The target is a bacterial lipoprotein with this sequence: MKARAIGAGIGLLTLSMLSGCASGPDNESLCATVSGYQMPDESQGLYRAVVTHLNGKPVISRPNYRLAPGEYQFTLAELIDSPRLKVKLAARQTKTLTLHLEANQRYHLAAQFNQDKIYRGLDTDYWQPVVWAQESHECEFLNESN

The starting design is a 78-residue minibinder: QKERELRLFLLEDAVYLRAVLGDEDVEKFVEENFTEEKVRKNPVAIAKKYLRRAKEQGVEMTEEEIKDVIENYKTAAQ

Structure prediction before any mutation:
């Protein structure tokens, strides 16, 4: 009667054959994505922003950053080309945004422009960094060729 | 449209370099080197100036990132 059940138990030898295949993504291989390349909705006062530093360390400008889950301080510069923004380059200072990144999430950065007046000279109060969208996005650090 | 894209490309470089360079030199450096005329004339030369100044300020770059910057300048010059 139990011979077929024992056959199913012996089928656990297939599990021993699967021991070499007991691999899958773990938390160490998972990542989040931070993106600044998508054009946000300018009718809502949103403009592109770019990352200049990550946790105080200067980084090359990239459209996307793949990062392990955790807390990061992003230093951002704004790409506001509105005719209402007439400040000098010296006023175009960076601002920081601290984010806690979760695995398999994509965060879209932007500069929120305060469109209440024409900004001139050395006025720095015209924008703040924002996350304008967050969505599920599968992310895993690749271990091929590195 | 292409004119705006080049202006935004140059603005990105200006604000990035301002963020990583010293204040007093950056405006002069940007005005002298990162113009539409100079990028259209010799985009690779301008890309190399950008990369040199970023490296001098401690920005670490892979070979692939260096190639990408150069290609971005070539594309912006078209």
């Amino acid at each position: 009667m139990k011979a077929r059940a024992i056959g199913a138990g012996i089928g656990l030898l297939t599990l021993s054959m699967l021991s070499g295949c007991a691999s899958g993504p773990d938390n160490e291989s998972l990542c989040a994505t931070v993106s600044g390349y998508q054009m946000p909705d300018e009718s809502q006062g949103l403009y592109r922003a770019v990352v200049t530093h990550l946790n105080g360390k200067p980084v090359i400008s990239r459209p996307n950053y793949r990062l392990a889950p955790g807390e990061y301080q992003f230093t951002l510069a704004e790409l506001i080309d509105s005719p209402r923004l007439k400040v000098k380059l010296a006023a175009r200072q960076t601002k920081t945004l601290t984010l806690h990144l979760e695995a398999n999430q994509r965060y879209h950065l932007a500069a929120q422009f305060n469109q209440d007046k024409i900004y001139r000279g050395l006025d720095t109060d015209y924008w703040q960094p924002v996350v304008w969208a967050q969505e599920s996005h599968e992310c895993e650090f690749l271990n091929e060729s590195n | 449209q292409k004119e705006r894209e080049l202006r935004l490309f140059l603005l990105e470089d200006a604000v990035y370099l301002r963020a990583v360079l010293g204040d007093e030199d950056v405006e002069k450096f940007v005005e002298e080197n990162f113009t539409e005329e100079k990028v259209r004339k010799n985009p690779v030369a301008i890309a190399k100036k950008y990369l040199r100044r970023a490296k001098e300020q401690g920005v670490e770059m892979t070979e692939e990132e260096i190639k990408d910057v150069i290609e971005n300048y070539k594309t912006a010059a078209q």

None of these binders has been made or tested; all structures and effects on binding are computed predictions.

## Step 1: Y16T

With Y16T, the binder is predicted to bind the target less readily. Y16, in the binder's first helix, lies against target T52, V59 and I60 and hydrogen-bonds to the V59 backbone. Threonine keeps only the T52 contact, probably because it is too short to span this patch. The starting design remains the current lead.

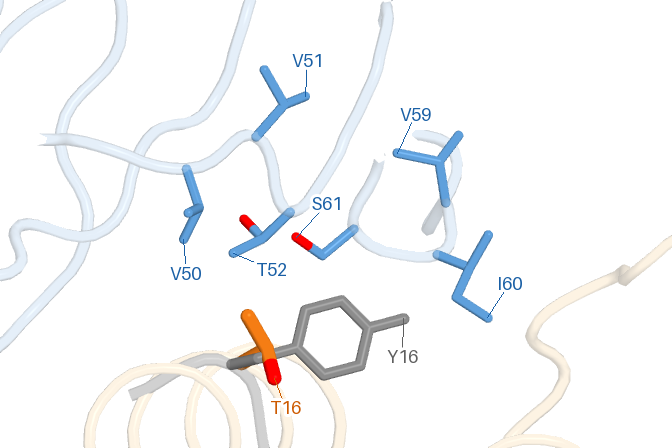
Y16T near target T52, V59 and I60, with the old side chain gray, the new one orange and target residues blue. Each close-up shows one of several predicted models, with close polar atoms joined by dashes; only those that persist from model to model count as bonds in the text.

## Step 2: G58A

If G58A is made, the binder is expected to bind about equally well. This binder loop glycine only grazes target P58, and alanine makes no lasting contact, so little seems to be at stake. The mutation is not kept.

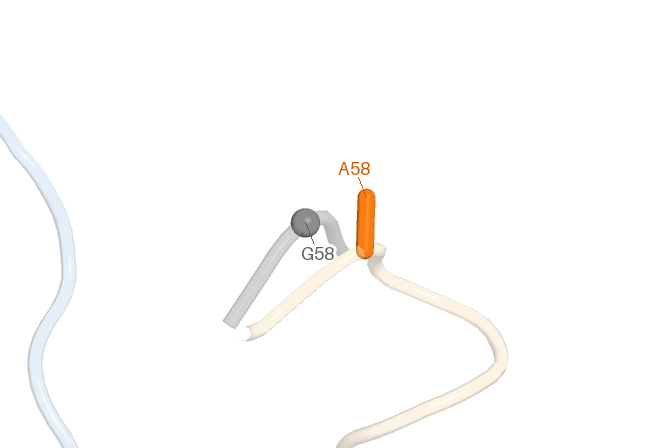
G58A, with no target residue close enough to be drawn.

## Step 3: R18F and K67E

Swap in R18F and K67E, and the design ends up a stronger binder in the model. In helix 1, R18 rests against target L89 and A90 and hydrogen-bonds to their backbone. Phenylalanine gives up the hydrogen bonding but keeps the packing, while binder L11 trades target R92 for L89. Position 67, in helix 5, has no steady target contact before or after.

An aromatic ring plausibly suits this nonpolar patch, but neither mutation is tested alone, so neither can take the credit. The pair becomes the current lead.

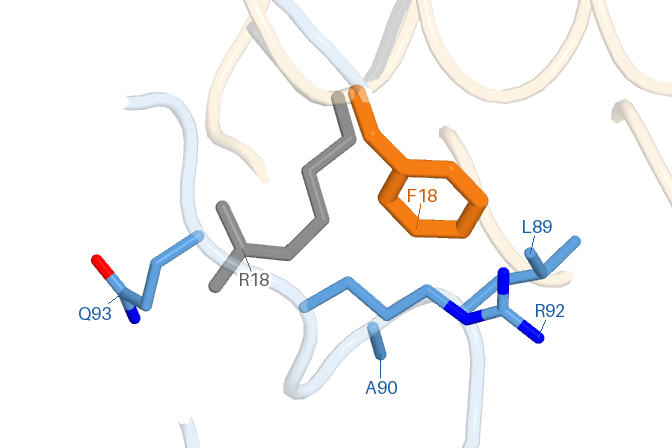
R18F beside target L89, A90, R92 and Q93.

## Step 4: R4H

Against the target, the R4H variant is predicted to perform far worse than the current lead. R4, early in helix 1, forms salt bridges with target E42 and D81. Histidine, shorter and mostly uncharged, holds on to neither. Binder L8 and L11 also lose target D81 and L79, respectively, suggesting that arginine anchors this end of the helix. The lead stands.

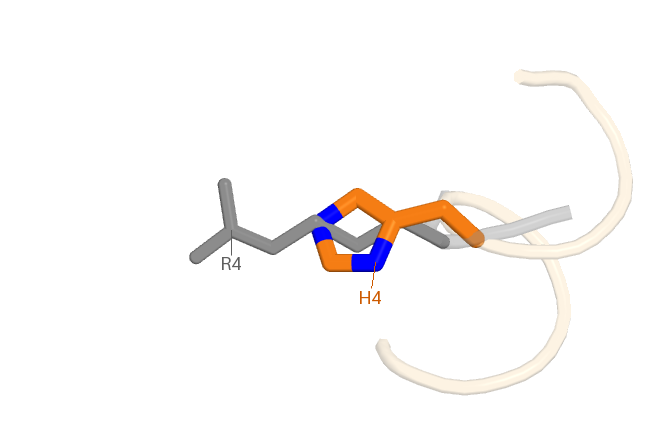
R4H, with the old binder laid onto the new pose and no target residue near enough to draw.

## Step 5: E65D

Carrying E65D, the binder shows improved predicted binding. In helix 5, E65 touches target I60 and R62 and forms a salt bridge with R62. The shorter aspartate keeps the bridge and the I60 contact but no longer packs against R62, and binder Y50 and M61 lose I60. These contacts do not explain the gain, although a less flexible side chain may be cheaper to hold in place. E65D joins the current lead.

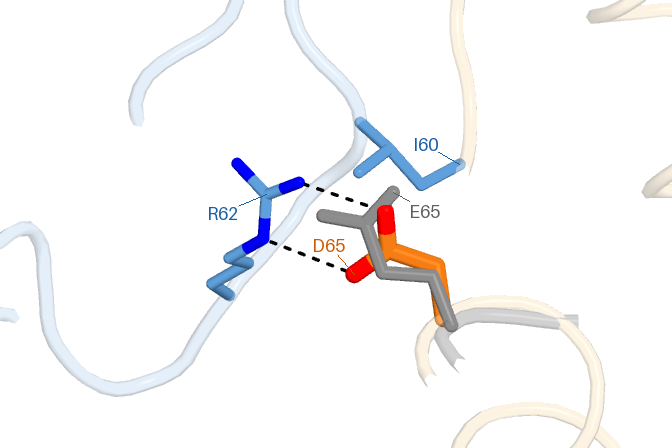
E65D beside target I60 and R62.

## Step 6: F18G

The computed effect of F18G is a decrease in binding. Removing the ring ends this position's contact with target L89 and A90. Binder A14 and E27 pick up contacts there, apparently without making up the loss. Glycine also tends to destabilize helices, which may contribute. F18 stays.

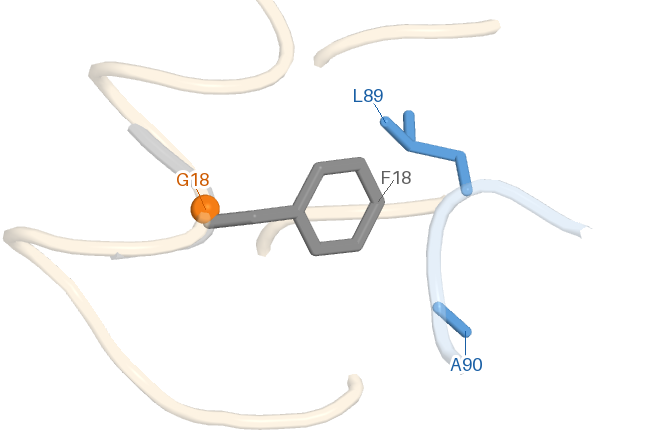
F18G beside target L89 and A90.

## Step 7: Y16E

With Y16E, the binder is predicted to bind far less readily. Glutamate touches and hydrogen-bonds to target S61, but loses tyrosine's contacts with T52, V59 and I60, including the backbone hydrogen bond. Binder V20 also leaves target P58. A charged group is probably a poor substitute for a ring on this largely nonpolar surface, and the mutation is dropped.

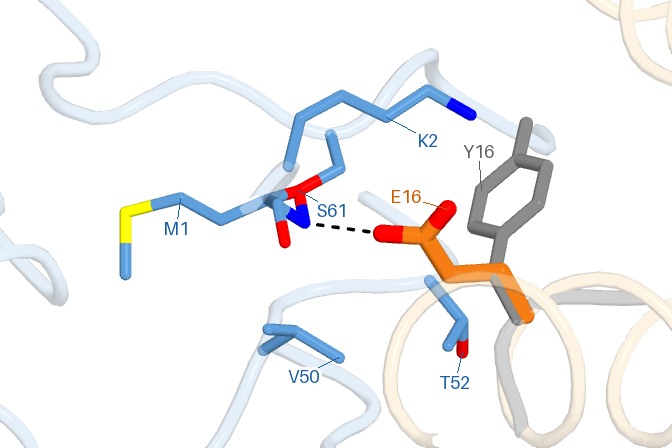
Y16E near target V50, T52 and S61, with the old binder laid onto the new pose.

## Step 8: E12F

If E12F is made, the binder is expected to bind much worse. From helix 1, E12 forms a salt bridge with target R48, hydrogen-bonds to S61 and lies against V50 and L79. Phenylalanine keeps none of this, and binder R4 loses its bridge to target D81. The bulky, uncharged ring seems unable to settle here. E12 is retained.

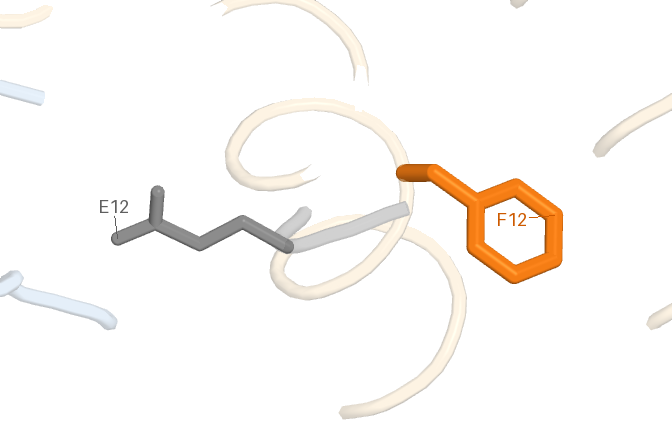
E12F, with the old binder laid onto the new pose and no target residue within drawing range.

## Step 9: E60D

Swap in E60D and the result is a weaker predicted binder. Glutamate and aspartate at this loop position each form a salt bridge with target K57, so the contacts offer no clear explanation. The same shortening that helps at position 65 does not help here, and the lead keeps E60.

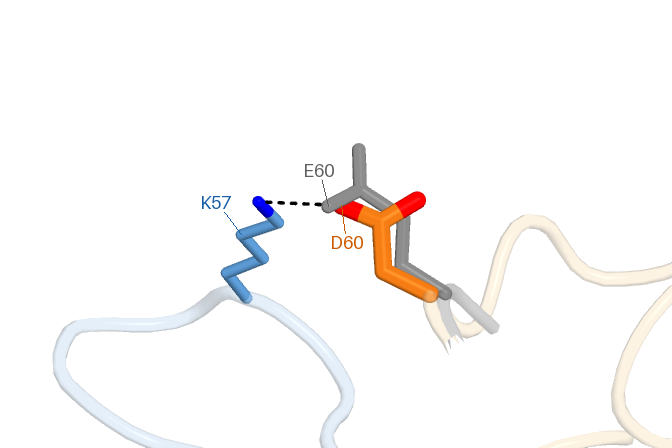
E60D beside target K57.

## Step 10: F18Y and V59H

The variant with F18Y and V59H performs far worse than the current lead in the prediction. In the lead, F18 covers target L89 and A90, and the binder's loop residue V59 touches target I60. Both mutations add polarity at nonpolar contacts, but the variant cannot be placed reliably on the target, so its contacts are unknown and neither mutation can be singled out. Both are discarded.

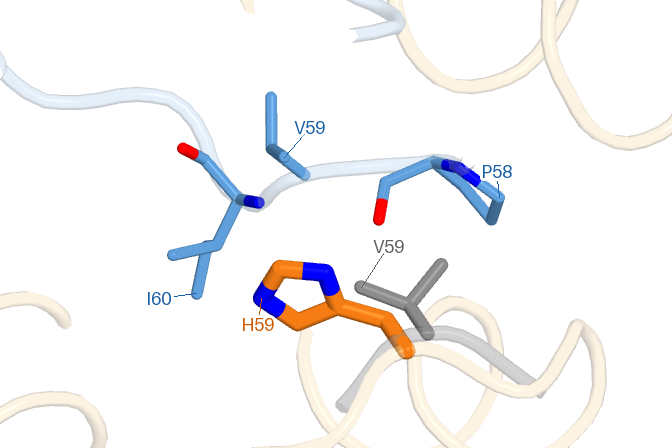
V59H near target P58, V59 and I60.

## Step 11: E12M

Carrying E12M, the binder is severely impaired in predicted binding. Methionine preserves the packing against target V50 and L79, but cannot form the R48 salt bridge and loses the S61 hydrogen bond. Together with E12F, this suggests that the position needs its carboxylate and that nonpolar contact is not enough. The lead is unchanged.

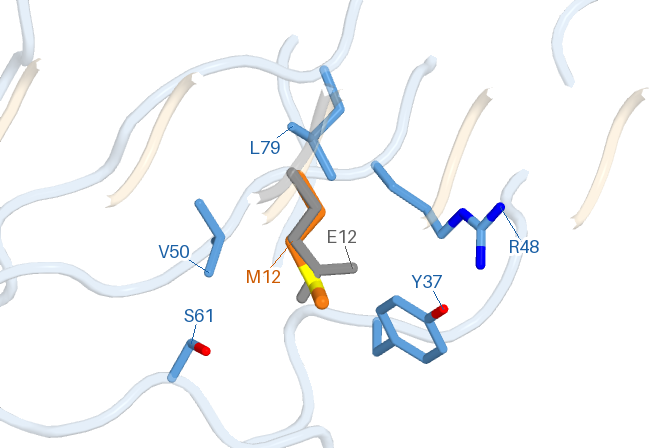
E12M among target R48, V50, S61 and L79.

## Step 12: R4M

For R4M, the computed change in binding is a large decrease. Methionine is long and flexible like arginine, but uncharged, and the bridges to target E42 and D81 disappear. As with histidine, binder L8 and L11 lose contacts, and here E12 also loses its hydrogen bond to target S61. Length alone appears insufficient, so R4 stays.

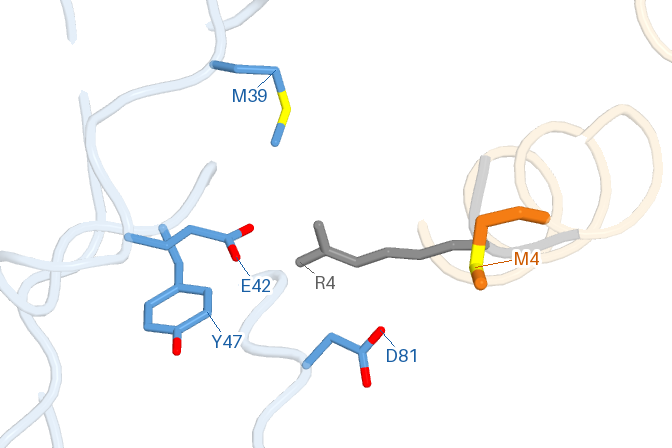
R4M near target M39, E42, Y47 and D81.

## Step 13: A54I

With A54I, the binder is predicted to bind more readily. A54, in helix 4, makes no steady contact with the target, whereas isoleucine reaches target I60. The larger hydrophobic side chain probably fills space beside I60 and shields it from water. A54I is carried into the current lead.

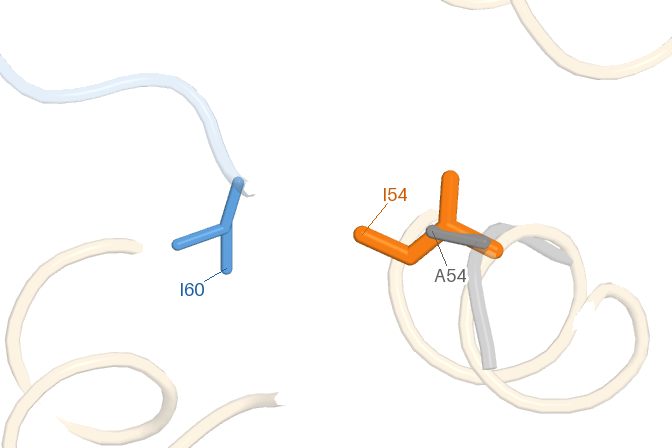
A54I beside target I60.

## Step 14: L8V

If L8V is made, the model expects far worse binding. L8, one helical turn from R4, leans against target D81. The shorter valine loses that contact, and the bridge between binder R4 and D81 goes too. Leucine may therefore support the neighboring charge pair, and it also favors a helix more than valine does. The lead keeps L8.

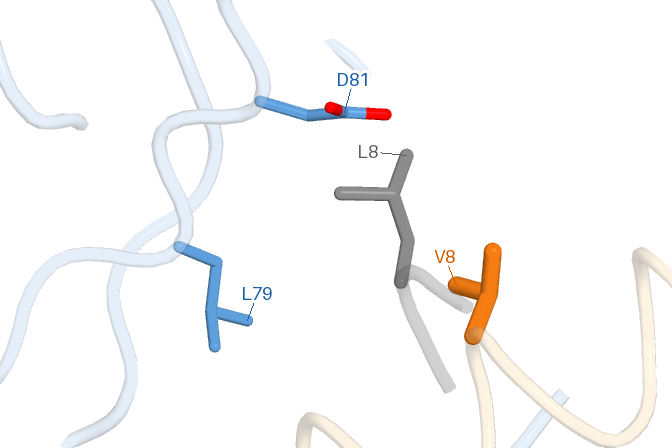
L8V near target L79 and D81.

## Step 15: R4F

Swap in R4F and the design ends up a weaker binder in the model. The salt bridges to target E42 and D81 are lost, and the ring only brushes D81. The penalty is smaller than with histidine or methionine, perhaps because the neighboring contacts survive. Every replacement tried gives up the positive charge and falls short, so arginine remains.

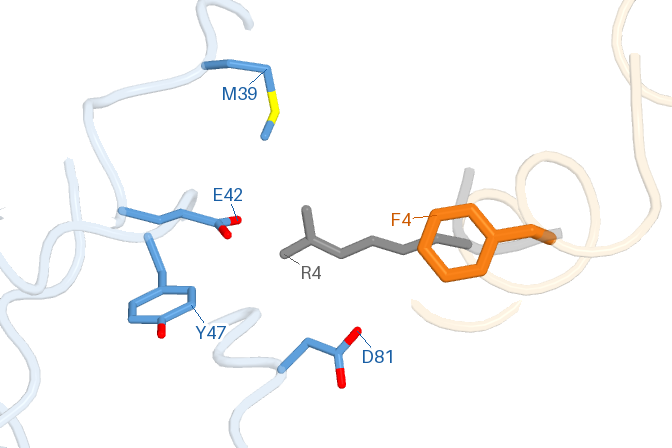
R4F near target M39, E42, Y47 and D81.

## Step 16: Y16Q

Against the target, the Y16Q variant is predicted to do worse than the current lead. Glutamine keeps the contacts with target T52 and S61 and the hydrogen bond to the V59 backbone, even adding one to the V51 backbone. However, it no longer packs against V59. Since threonine and glutamate lose that packing too, the ring's broad surface probably matters beyond hydrogen bonding. Y16 stays.

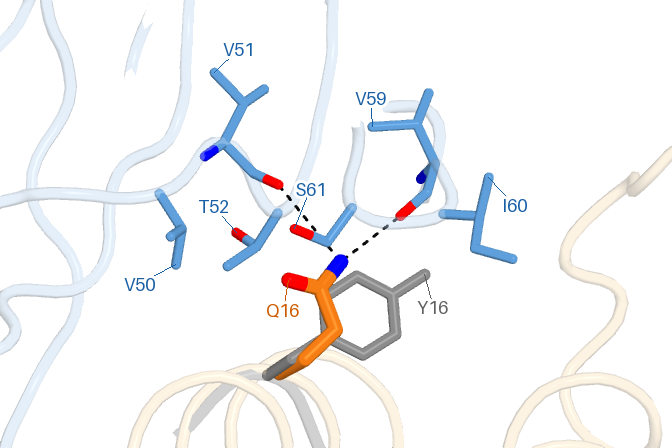
Y16Q among target V51, T52, V59 and S61.

## Step 17: V20S and V59Y

Carrying V20S and V59Y, the binder is greatly impaired in computed binding. In helix 1, serine gives up valine's contact with target P58. In the binder's loop, tyrosine keeps target P58 but loses I60. The binder shifts on the target, separating its Y16 from target V59 and its E60 from target K57. Lost packing or added bulk could be responsible, but the two mutations cannot be told apart. Neither is kept.

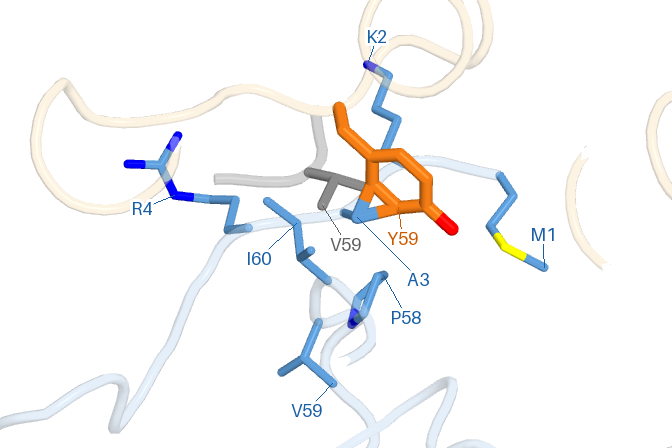
V59Y near target P58, V59 and I60.

## Step 18: R4H and A19S

The predicted change for R4H with A19S is a large decrease in binding. Histidine again loses the bridges to target E42 and D81, while serine at helix 1 position 19 touches target T52 just as alanine does. R4H alone is very costly in step 4 and could account for the result, leaving the effect of A19S unknown. The pair is dropped.

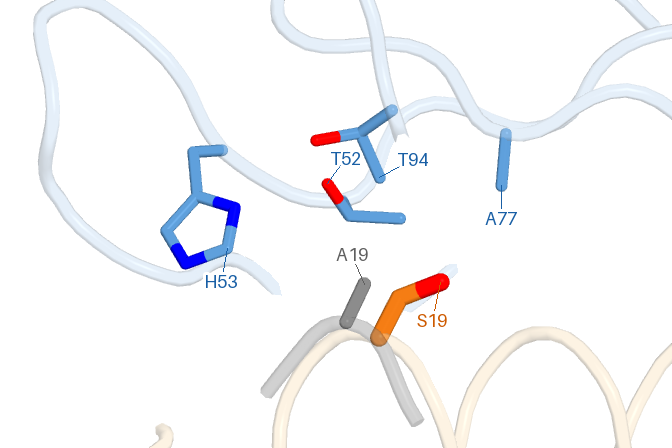
A19S near target T52, H53, A77 and T94.

## The resulting design

The best design is the lead from step 13, combining R18F, A54I, E65D and K67E. It is predicted to bind far better than the starting design, with a confidently modelled interface.

Its sequence is: QKERELRLFLLEDAVYLFAVLGDEDVEKFVEENFTEEKVRKNPVAIAKKYLRRIKEQGVEMTEEDIEDVIENYKTAAQ

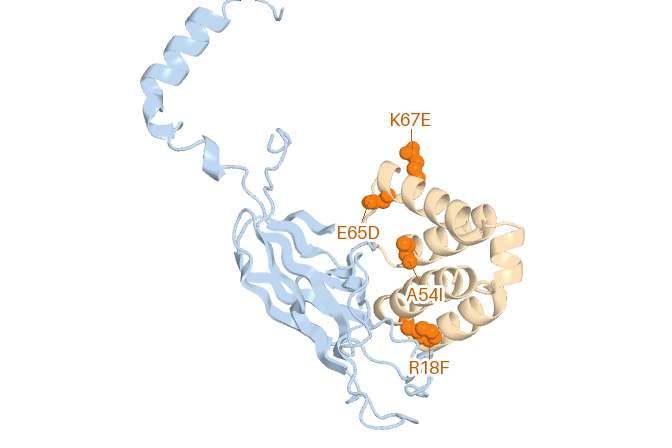
The final complex, with the target pale blue, the binder pale orange and side chains that differ from the start as orange spheres.

## What this target wants

The predictions favor a first helix that presents R4 to the target's acidic E42 and D81, and E12 to its R48 and S61. Around these charges they favor leucine at 8 against target D81, tyrosine at 16 across target T52 and V59, and phenylalanine at 18 over target L89 and A90, though its advantage over arginine is not isolated.

Target P58 and I60 appear to suit aliphatic partners: the binder's I54, along with V20 and V59, whose roles are less certain because they are only mutated in paired changes. Nearby, the predictions prefer glutamate at binder position 60 for target K57 and aspartate at 65 for target R62.

They argue against removing the charge at binder positions 4 or 12, shortening the side chains at 8 or 60, replacing Y16 with a smaller polar or acidic residue, and leaving position 18 without a side chain.